# Side-chain replacements in a nanobody against a Chloroflexota peptidase A2 domain-containing protein

Target: MTTLIFPYKEKQHPVFGQVSRPVLAVDLFVPRFGQWLTVQDILADTGADLSVVPLALGRVFVDEVESGIPVSLRGSITAVSTANAFLHTLTARLGDLQFTMPVAIALENNVPPILGRRDALDRFVARFVNGEELILQV

Starting nanobody, numbered sequentially along the chain: QVQLVQSGGGLVQAGGSLRLSCAASVRNLENQLTGWYRQAPGKQRELVADILNSKLTSYADSGKGRFTISRDNAKNTVYLQMNRLKPEDTAVYYCHALSLAGYVNSAWGQGTQVTVSS

Computed backbone of the complex, before any changes:
């Protein structure tokens, strides 16, 4: 019986000034340091199949980004696209829960870190409450 | 935005030493990863060393035992001490900083040439 509560955070937005976002902090294991690194402000995104991190962050967790499985991320990419990310399995921790999940490491830095569905959000009963808090229950 | 200003570098004979410096703008530094990469002509940019929170260090095999990364938090500056330099260490050296507080921000320094003559 684990309930995790993440208040939304206000973030700067180039058009709207400020927006309130369902972000959370996730610990990700860094093999070369043998340590957990807390990544703040990961967007919980039920519309994303896969979790995503920008290239600079991805390099923290893997030595060779392009050794992963090539994937094409939707949205900011043209309909005809080559691989723009590489899939790797990372070890994550939320509260006392430790798990592995696939993460697409993007080849650019202009994407926010995203917690997607596969082996991540889908592990929980996820509740997005009144634009104010994210509740994850397992 | 993080802005990085590098100093140091230059021409040195094999066996010599250089110290590279990378000064960053001030931010909340508790989850900041700063490091040094290098790029030789015709090669990809590769990690040389990095340091997390002024304490946890990692080194690429190419410089392990010869290179030391350190951080002066008061000056928000990261140093790479390079000893017993070899001609194969010749490259442009770039510092890179990644802030994990708030939005993910990263920046590269302007690069500095290190040339090791035989």
């Amino acid at each position: 019986m684990t309930t995790l509560i993440f208040p939304y955070k206000e973030k700067q937005h180039p058009v709207f000034g400020q927006v309130s976002r369902p972000v959370l902090a996730v610990d990700l294991f860094v093999p070369r340091f043998g340590q957990w690194l807390t990544v703040q402000d990961i967007l919980a995104d039920t519309g994303a199949d896969l979790s995503v991190v920008p290239l600079a962050l991805g390099r923290v967790f893997v030595d060779e980004v392009e050794s992963g499985i090539p994937v094409s991320l939707r949205g900011s990419i043209t309909a005809v696209s080559t691989a723009n990310a590489f899939l790797h399995t990372l070890t994550a921790r939320l509260g006392d829960l430790q798990f592995t999940m696939p993460v697409a490491i993007a080849l650019e830095n202009n994407v926010p870190p995203i917690l997607g569905r596969r082996d991540a959000l889908d592990r929980f009963v996820a509740r997005f409450v009144n634009g104010e808090e994210l509740i994850l229950q397992v | 935005q993080v802005q990085l200003v590098q100093s140091g570098g230059g021409l040195v004979q094999a066996g010599g030493s250089l110290r590279l410096s990378c000064a960053a703008s001030v931010r909340n530094l508790e989850n900041q990863l700063t490091g040094w990469y290098r790029q030789a002509p015709g090669k990809q940019r590769e990690l040389v060393a990095d340091i997390l929170n002024s304490k946890l260090t990692s080194y690429a095999d190419s410089g392990k035992g010869r290179f030391t990364i350190s951080r002066d938090n008061a000056k928000n500056t990261v140093y790479l001490q390079m000893n017993r330099l070899k001609p194969e260490d010749t490259a442009v050296y770039y510092c890179h900083a990644l802030s994990l507080a708030g939005y993910v921000n990263s920046a590269w320094g302007q690069g500095t040439q290190v040339t090791v003559s035989s």

All structures and binding outcomes here are computational predictions, untested by experiment.

## CDR1 and CDR2 around target R32 and F33

The first variant carried D50N in CDR2, and predicted affinity decreased sharply from that of the starting design, the initial reference. D50 had formed a salt bridge with target R32, whereas the variant could not be placed reliably. Asparagine is similar in size but neutral, so the lost charge was the likely cause.

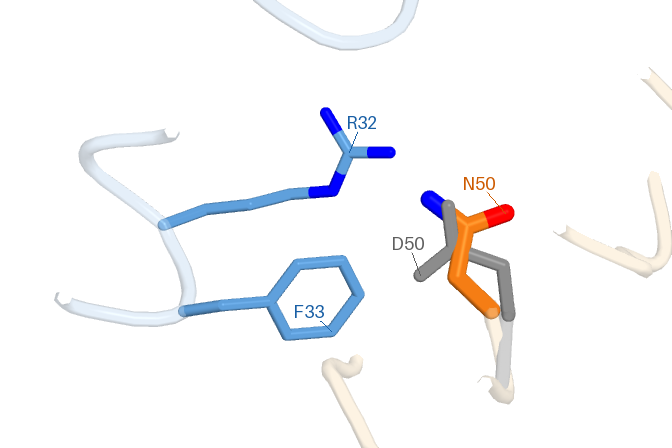
D50N overlaid on the reference pose near target R32 and F33, with the old side chain gray, the new one orange and target residues blue. Throughout, dashed lines are the polar contacts of just the one model drawn; only those that persist from model to model count as bonds in the text.

Pairing L33F in CDR1 with S58T in CDR2 made the modelled interaction much weaker and left the pose uncertain. Binder L33 had packed against target F33 and V60, while S58 had touched target R32 and F33 and hydrogen-bonded to the arginine. The bulkier ring may have fitted poorly, but neither replacement was tried alone.

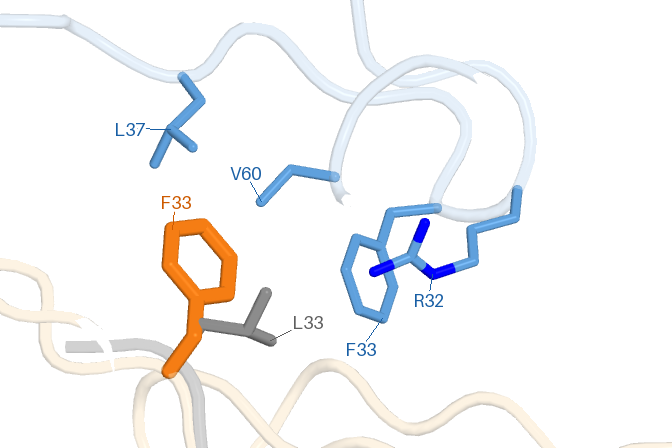
L33F overlaid on the reference pose beside target R32, F33, L37 and V60.

## The interface edge and the hydrophobic contacts

With Y103Q in CDR3, the modelled interface improved, and this variant became the reference. Both side chains only grazed target D41, so the benefit seemed indirect. Binder N31 gained packing on target L37 and a hydrogen bond to the T38 backbone, and binder L100 reached target L57, although binder L52 lost contact with target L37.

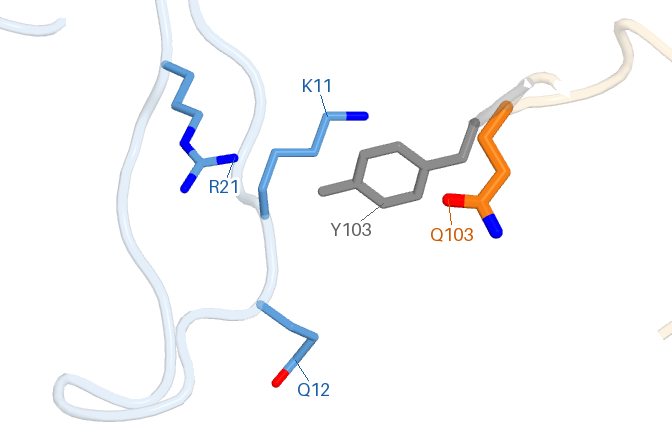
Y103Q with target K11, Q12 and R21.

L33I alone was predicted to be harmless, with no clear gain, and was not kept. Isoleucine covered target F33 and V60 as leucine had, consistent with a site that accepts either aliphatic shape.

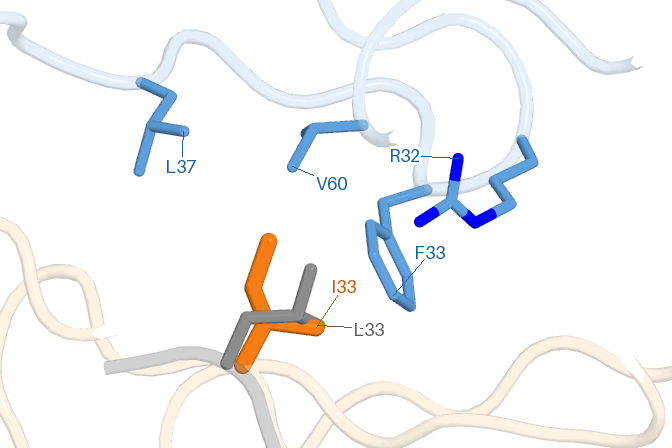
L33I beside target R32, F33, L37 and V60.

The modelled interface deteriorated greatly under L56R in CDR2 plus L100V and S106N in CDR3. Binder R56 retained leucine's contacts with target F33 and Q35, the shorter V100 kept target L37 but lost L57, and N106 packed on target A56, which serine had scarcely reached. These modest shifts did not explain so large a drop.

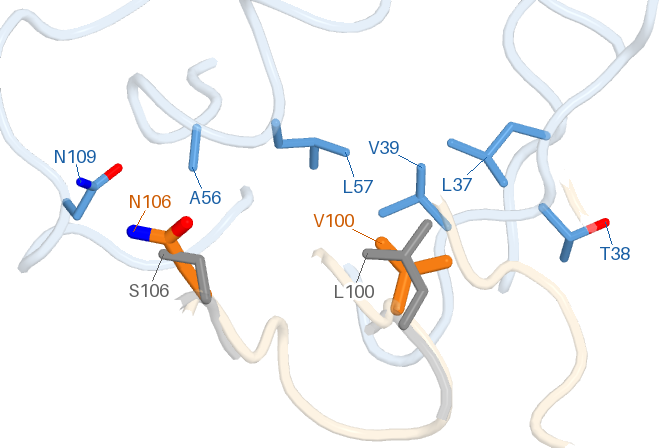
L100V and S106N with target L37, T38, V39, A56, L57 and N109.

## CDR2 and CDR3 across the two target helices

L52I, T57A and L98K together were predicted to be very harmful, and no dependable pose emerged. Binder L52 had rested on target F33, which T57 only brushed, and L98 had packed on A56 and L57 in the other target helix. Burying lysine's charge there could be costly, though its effect was not isolated.

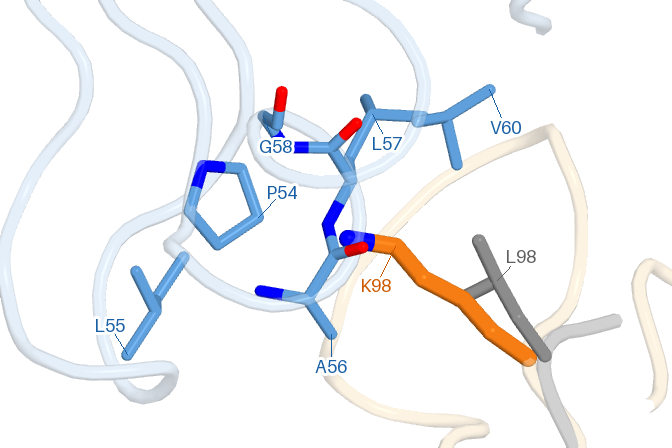
L98K overlaid on the reference pose near target A56, L57 and V60.

For L56Q, L98V and V104I, predicted affinity decreased steeply, again without a reliable pose. Binder L56 had covered target F33 and Q35, and V104 had lain lightly against target P54, L57 and P113. Valine at 98 may have been too short to reproduce leucine's packing on the helix.

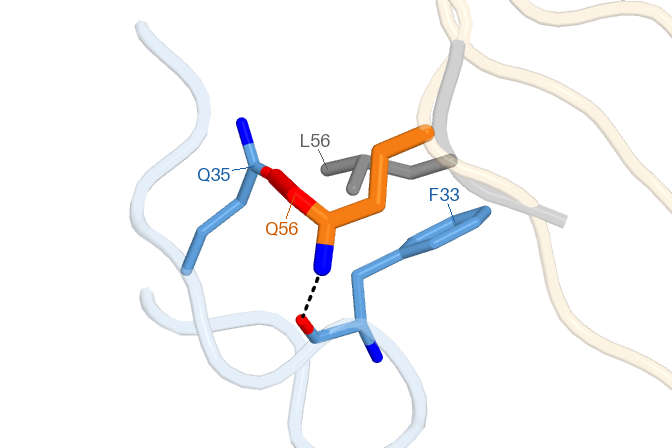
L56Q beside target F33 and Q35.

Taken alone, L56Q made the modelled interaction weaker, though less severely. Glutamine hydrogen-bonded to target Q35 but gave up F33, and binder N31 lost its contacts with target L37 and T38. The new polar contact apparently did not repay these losses. The milder decline also suggested that L98V, V104I or both had added to the preceding one.

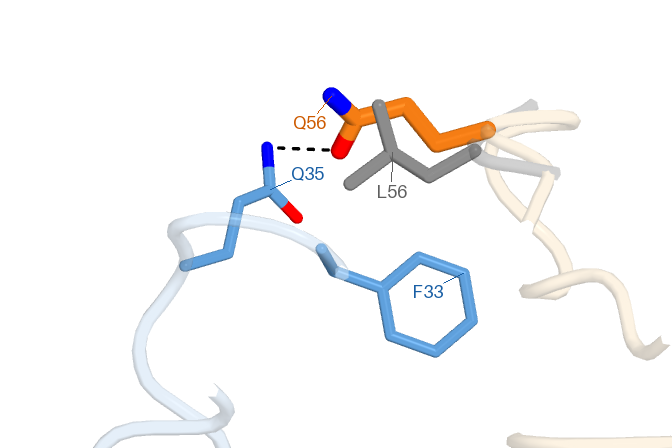
The single replacement L56Q with target F33 and Q35.

## CDR1 and CDR2 along the target strand and adjoining helix

A variant combining N31S, Q32F and N53S was predicted to be harmful. Serine lost asparagine's packing on target L37 and its bond to the T38 backbone, while binder positions 32 and 53 made no persistent contact before or after. Binder L100 also lost target L57. Those losses may have contributed, but changes in loop shape could not be excluded.

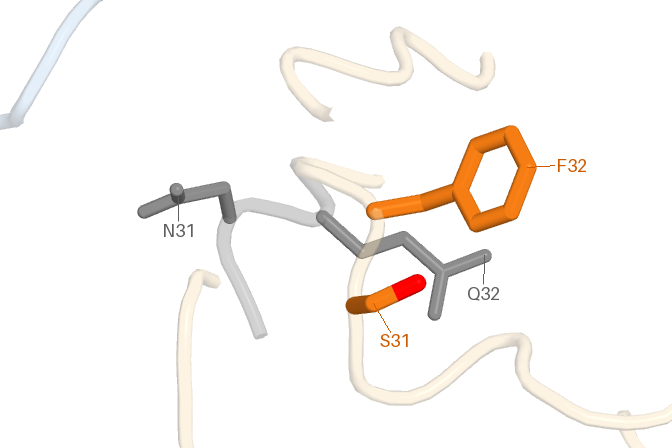
N31S and Q32F, with the old binder overlaid on the new pose and no target residue close enough to draw.

S58Q caused the modelled interface to deteriorate badly, leaving no trustworthy pose. Serine had sat against target R32 and F33. A flexible amide may have suited that spot poorly, although the contacts did not establish why.

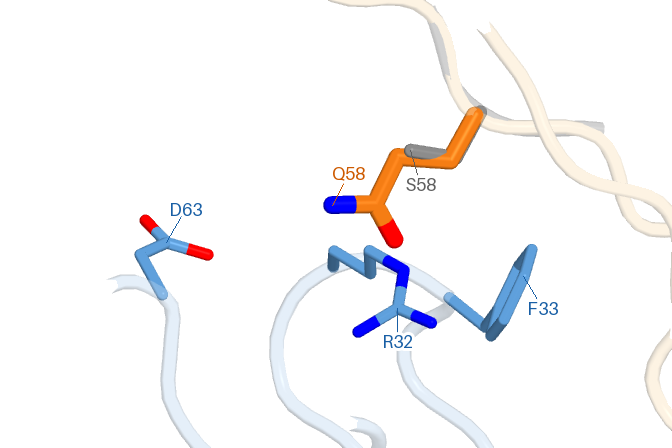
S58Q overlaid on the reference pose near target R32, F33 and D63.

When L52T, L56Y and L98S were combined, the modelled interaction became far weaker and its geometry uncertain. The three binder leucines had covered target F33, Q35, A56 and L57. Small hydroxyl side chains at 52 and 98 probably left too little nonpolar surface against the two helices.

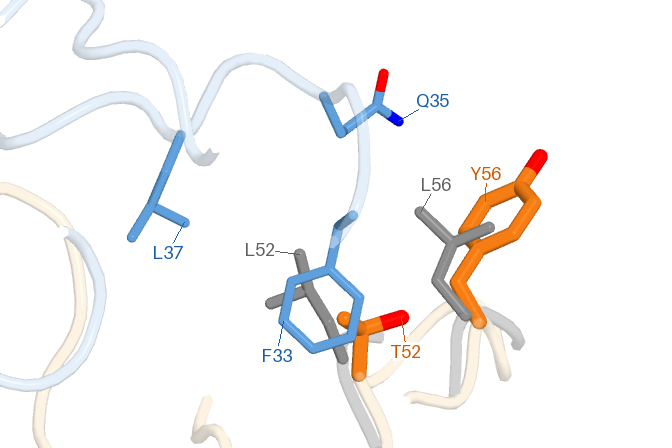
L56Y and L52T overlaid on the reference pose beside target F33, Q35 and L37.

L52F with L98Q also brought a large decrease in predicted affinity and no settled pose. Phenylalanine added bulk where leucine had met target F33, and glutamine brought polarity to the contact with target A56 and L57. Every variant altering L98 had fared very poorly, but always alongside other replacements.

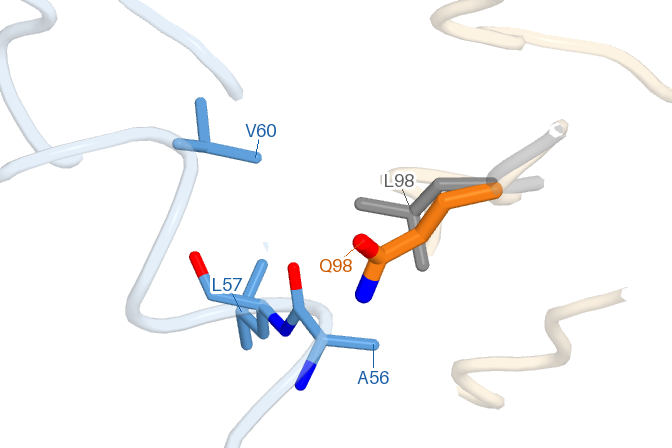
L98Q overlaid on the reference pose near target A56, L57 and V60.

The pair L56Y and T57I was predicted to be strongly harmful. Tyrosine preserved packing on target F33 and Q35 and added a hydrogen bond to Q35, while binder position 57 still only skimmed F33. The loss of binder N31's packing on target L37 seemed too small to account for the result.

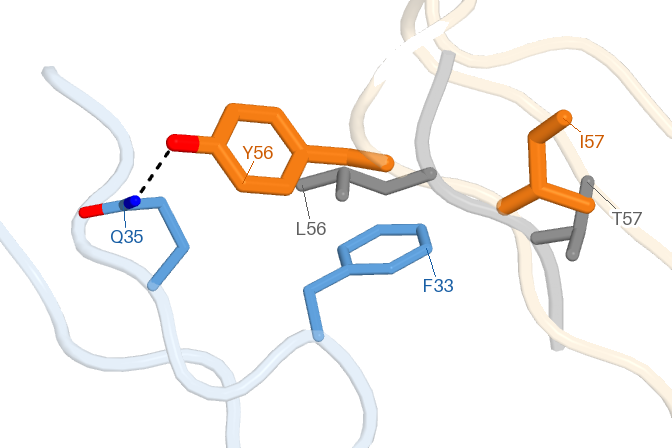
L56Y and T57I with target F33 and Q35.

## The surface around target L37 and its flanks

With L33D, L56V and L100T, the modelled interface deteriorated severely, and the binder had no well-defined placement. The original leucines had covered target F33, Q35, L37, L57 and V60. A carboxylate facing F33 and V60 was a plausible liability, as was threonine's hydroxyl near the target leucines.

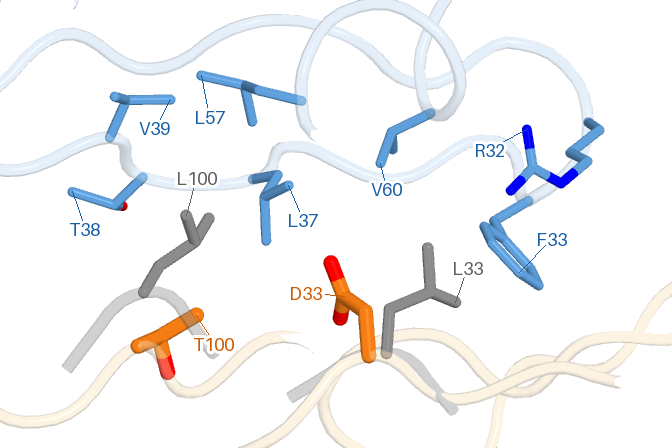
L100T and L33D overlaid on the reference pose among target F33, L37, L57 and V60.

L100R by itself made the modelled interaction much weaker. Arginine abandoned target L37 and L57 and only brushed T38 and Q40. Binder N31 lost its hold on the strand and L98 lost target A56, despite new packing by binder Y37 on target R59. This hydrophobic site appeared unsuited to a long, charged side chain.

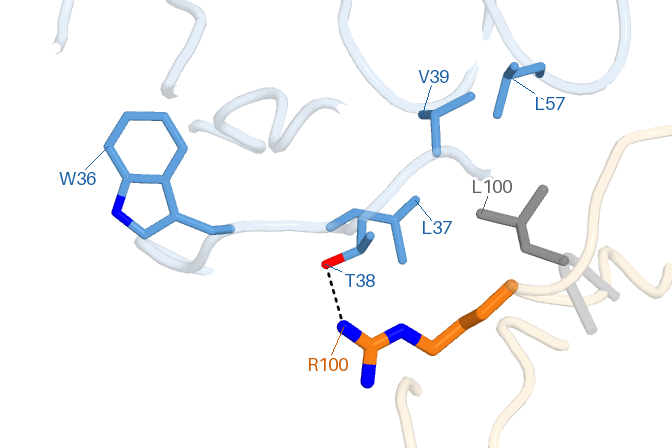
L100R with target L37, T38, V39 and L57.

Predicted affinity increased with L33I, L100V and S106E, and all three entered the reference. Binder I33 kept target F33 and V60, while V100 kept target L37 but lost L57. E106 turned serine's marginal contacts into packing on target A56 and a hydrogen bond to N109. Since L33I alone had been neutral, the CDR3 replacements were the likelier contributors. L100V could evidently be tolerated, which cast suspicion on L56R or S106N in the earlier variant containing it.

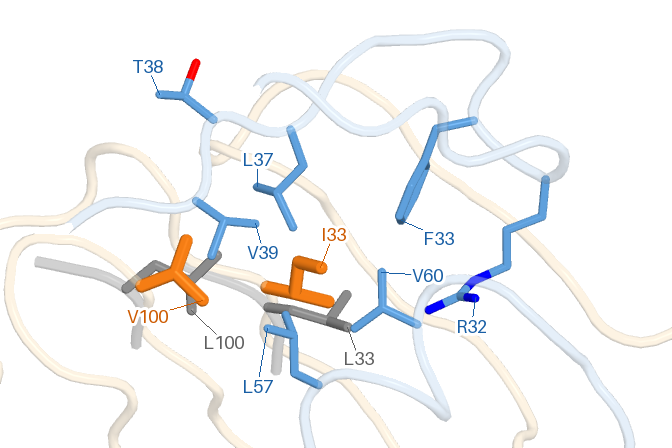
L100V and L33I among target F33, L37, V39, L57 and V60.

## The contacts near target Q35 and Q40

L56W and Q103G together made the modelled interaction stronger, and both were carried forward. Tryptophan packed on target Q35, as leucine had in the reference, and glycine lightly touched target Q40 and D41. Binder V100 gained packing on target V39 and a backbone-to-backbone hydrogen bond with Q40, and binder L52 regained target L37, although E106 lost its bond to target N109. Glycine may have let CDR3 settle against the strand, but the two effects were not separated.

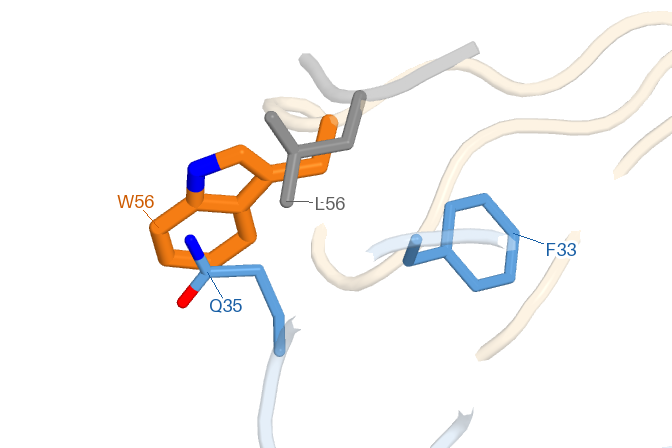
L56W beside target F33 and Q35.

After N31I, W56V and S58Y, predicted affinity was essentially unchanged, so the reference stayed. Binder I31 lost the bond to the target T38 backbone, V56 contacted both target F33 and Q35, and Y58 kept packing on target R32 and F33 without serine's hydrogen bond. Elsewhere, binder Q32 gained target L37 and E106 regained N109, while binder L52 and L98 lost target L37 and L57, respectively. Neither lost hydrogen bond appeared indispensable here, and tyrosine's fit argued against a simple size limit at 58.

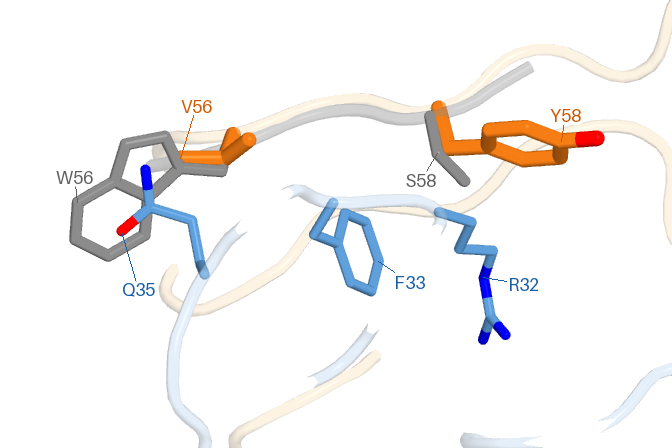
S58Y and W56V with target R32, F33 and Q35.

## The complete interface

The best design overall carried L33I, L56W, L100V, Y103G and S106E. Its predicted affinity was far higher than the starting design's, and its interface was modelled with confidence.

Final nanobody: QVQLVQSGGGLVQAGGSLRLSCAASVRNLENQITGWYRQAPGKQRELVADILNSKWTSYADSGKGRFTISRDNAKNTVYLQMNRLKPEDTAVYYCHALSVAGGVNEAWGQGTQVTVSS

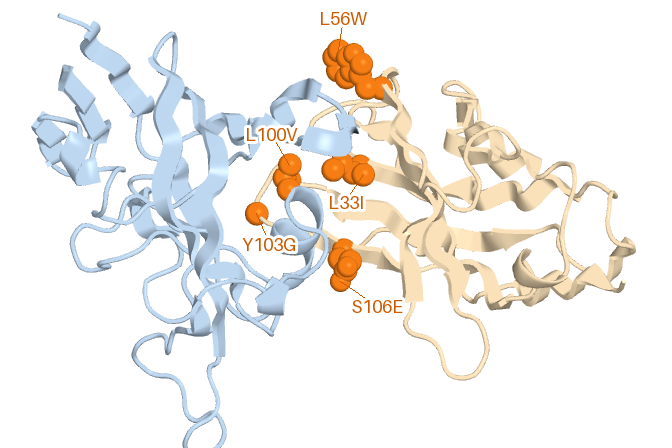
The final complex, with the target pale blue, the binder pale orange and side chains that differ from the start as orange spheres.

The predictions favored a hydrophobic core flanked by charge pairs. The clearest requirement was an acidic residue at binder position 50, opposite target R32. On the other flank, binder E106 formed a salt bridge with target R59 in the final model, although its contribution was never isolated.

Between these, the models favored leucine or isoleucine at binder position 33 against target F33, L37 and V60, with binder L52 covering target F33, Q35 and L37. In CDR3, they favored L98 on target A56 and L57, an aliphatic residue at 100 against target L37 and V39, and V104 on target P54, L57 and P113. Glutamine and then glycine at binder position 103 accompanied closer contact with the target strand.

Binder position 56 accepted leucine, tryptophan or valine beside target Q35, and 58 accepted serine or tyrosine beside target R32, depending on the accompanying replacements. The predictions argued against neutralizing D50, placing glutamine at 56 or 58, or putting charged or polar side chains at 33, 52, 98 and 100, though among those last four only position 100 was tested that way alone.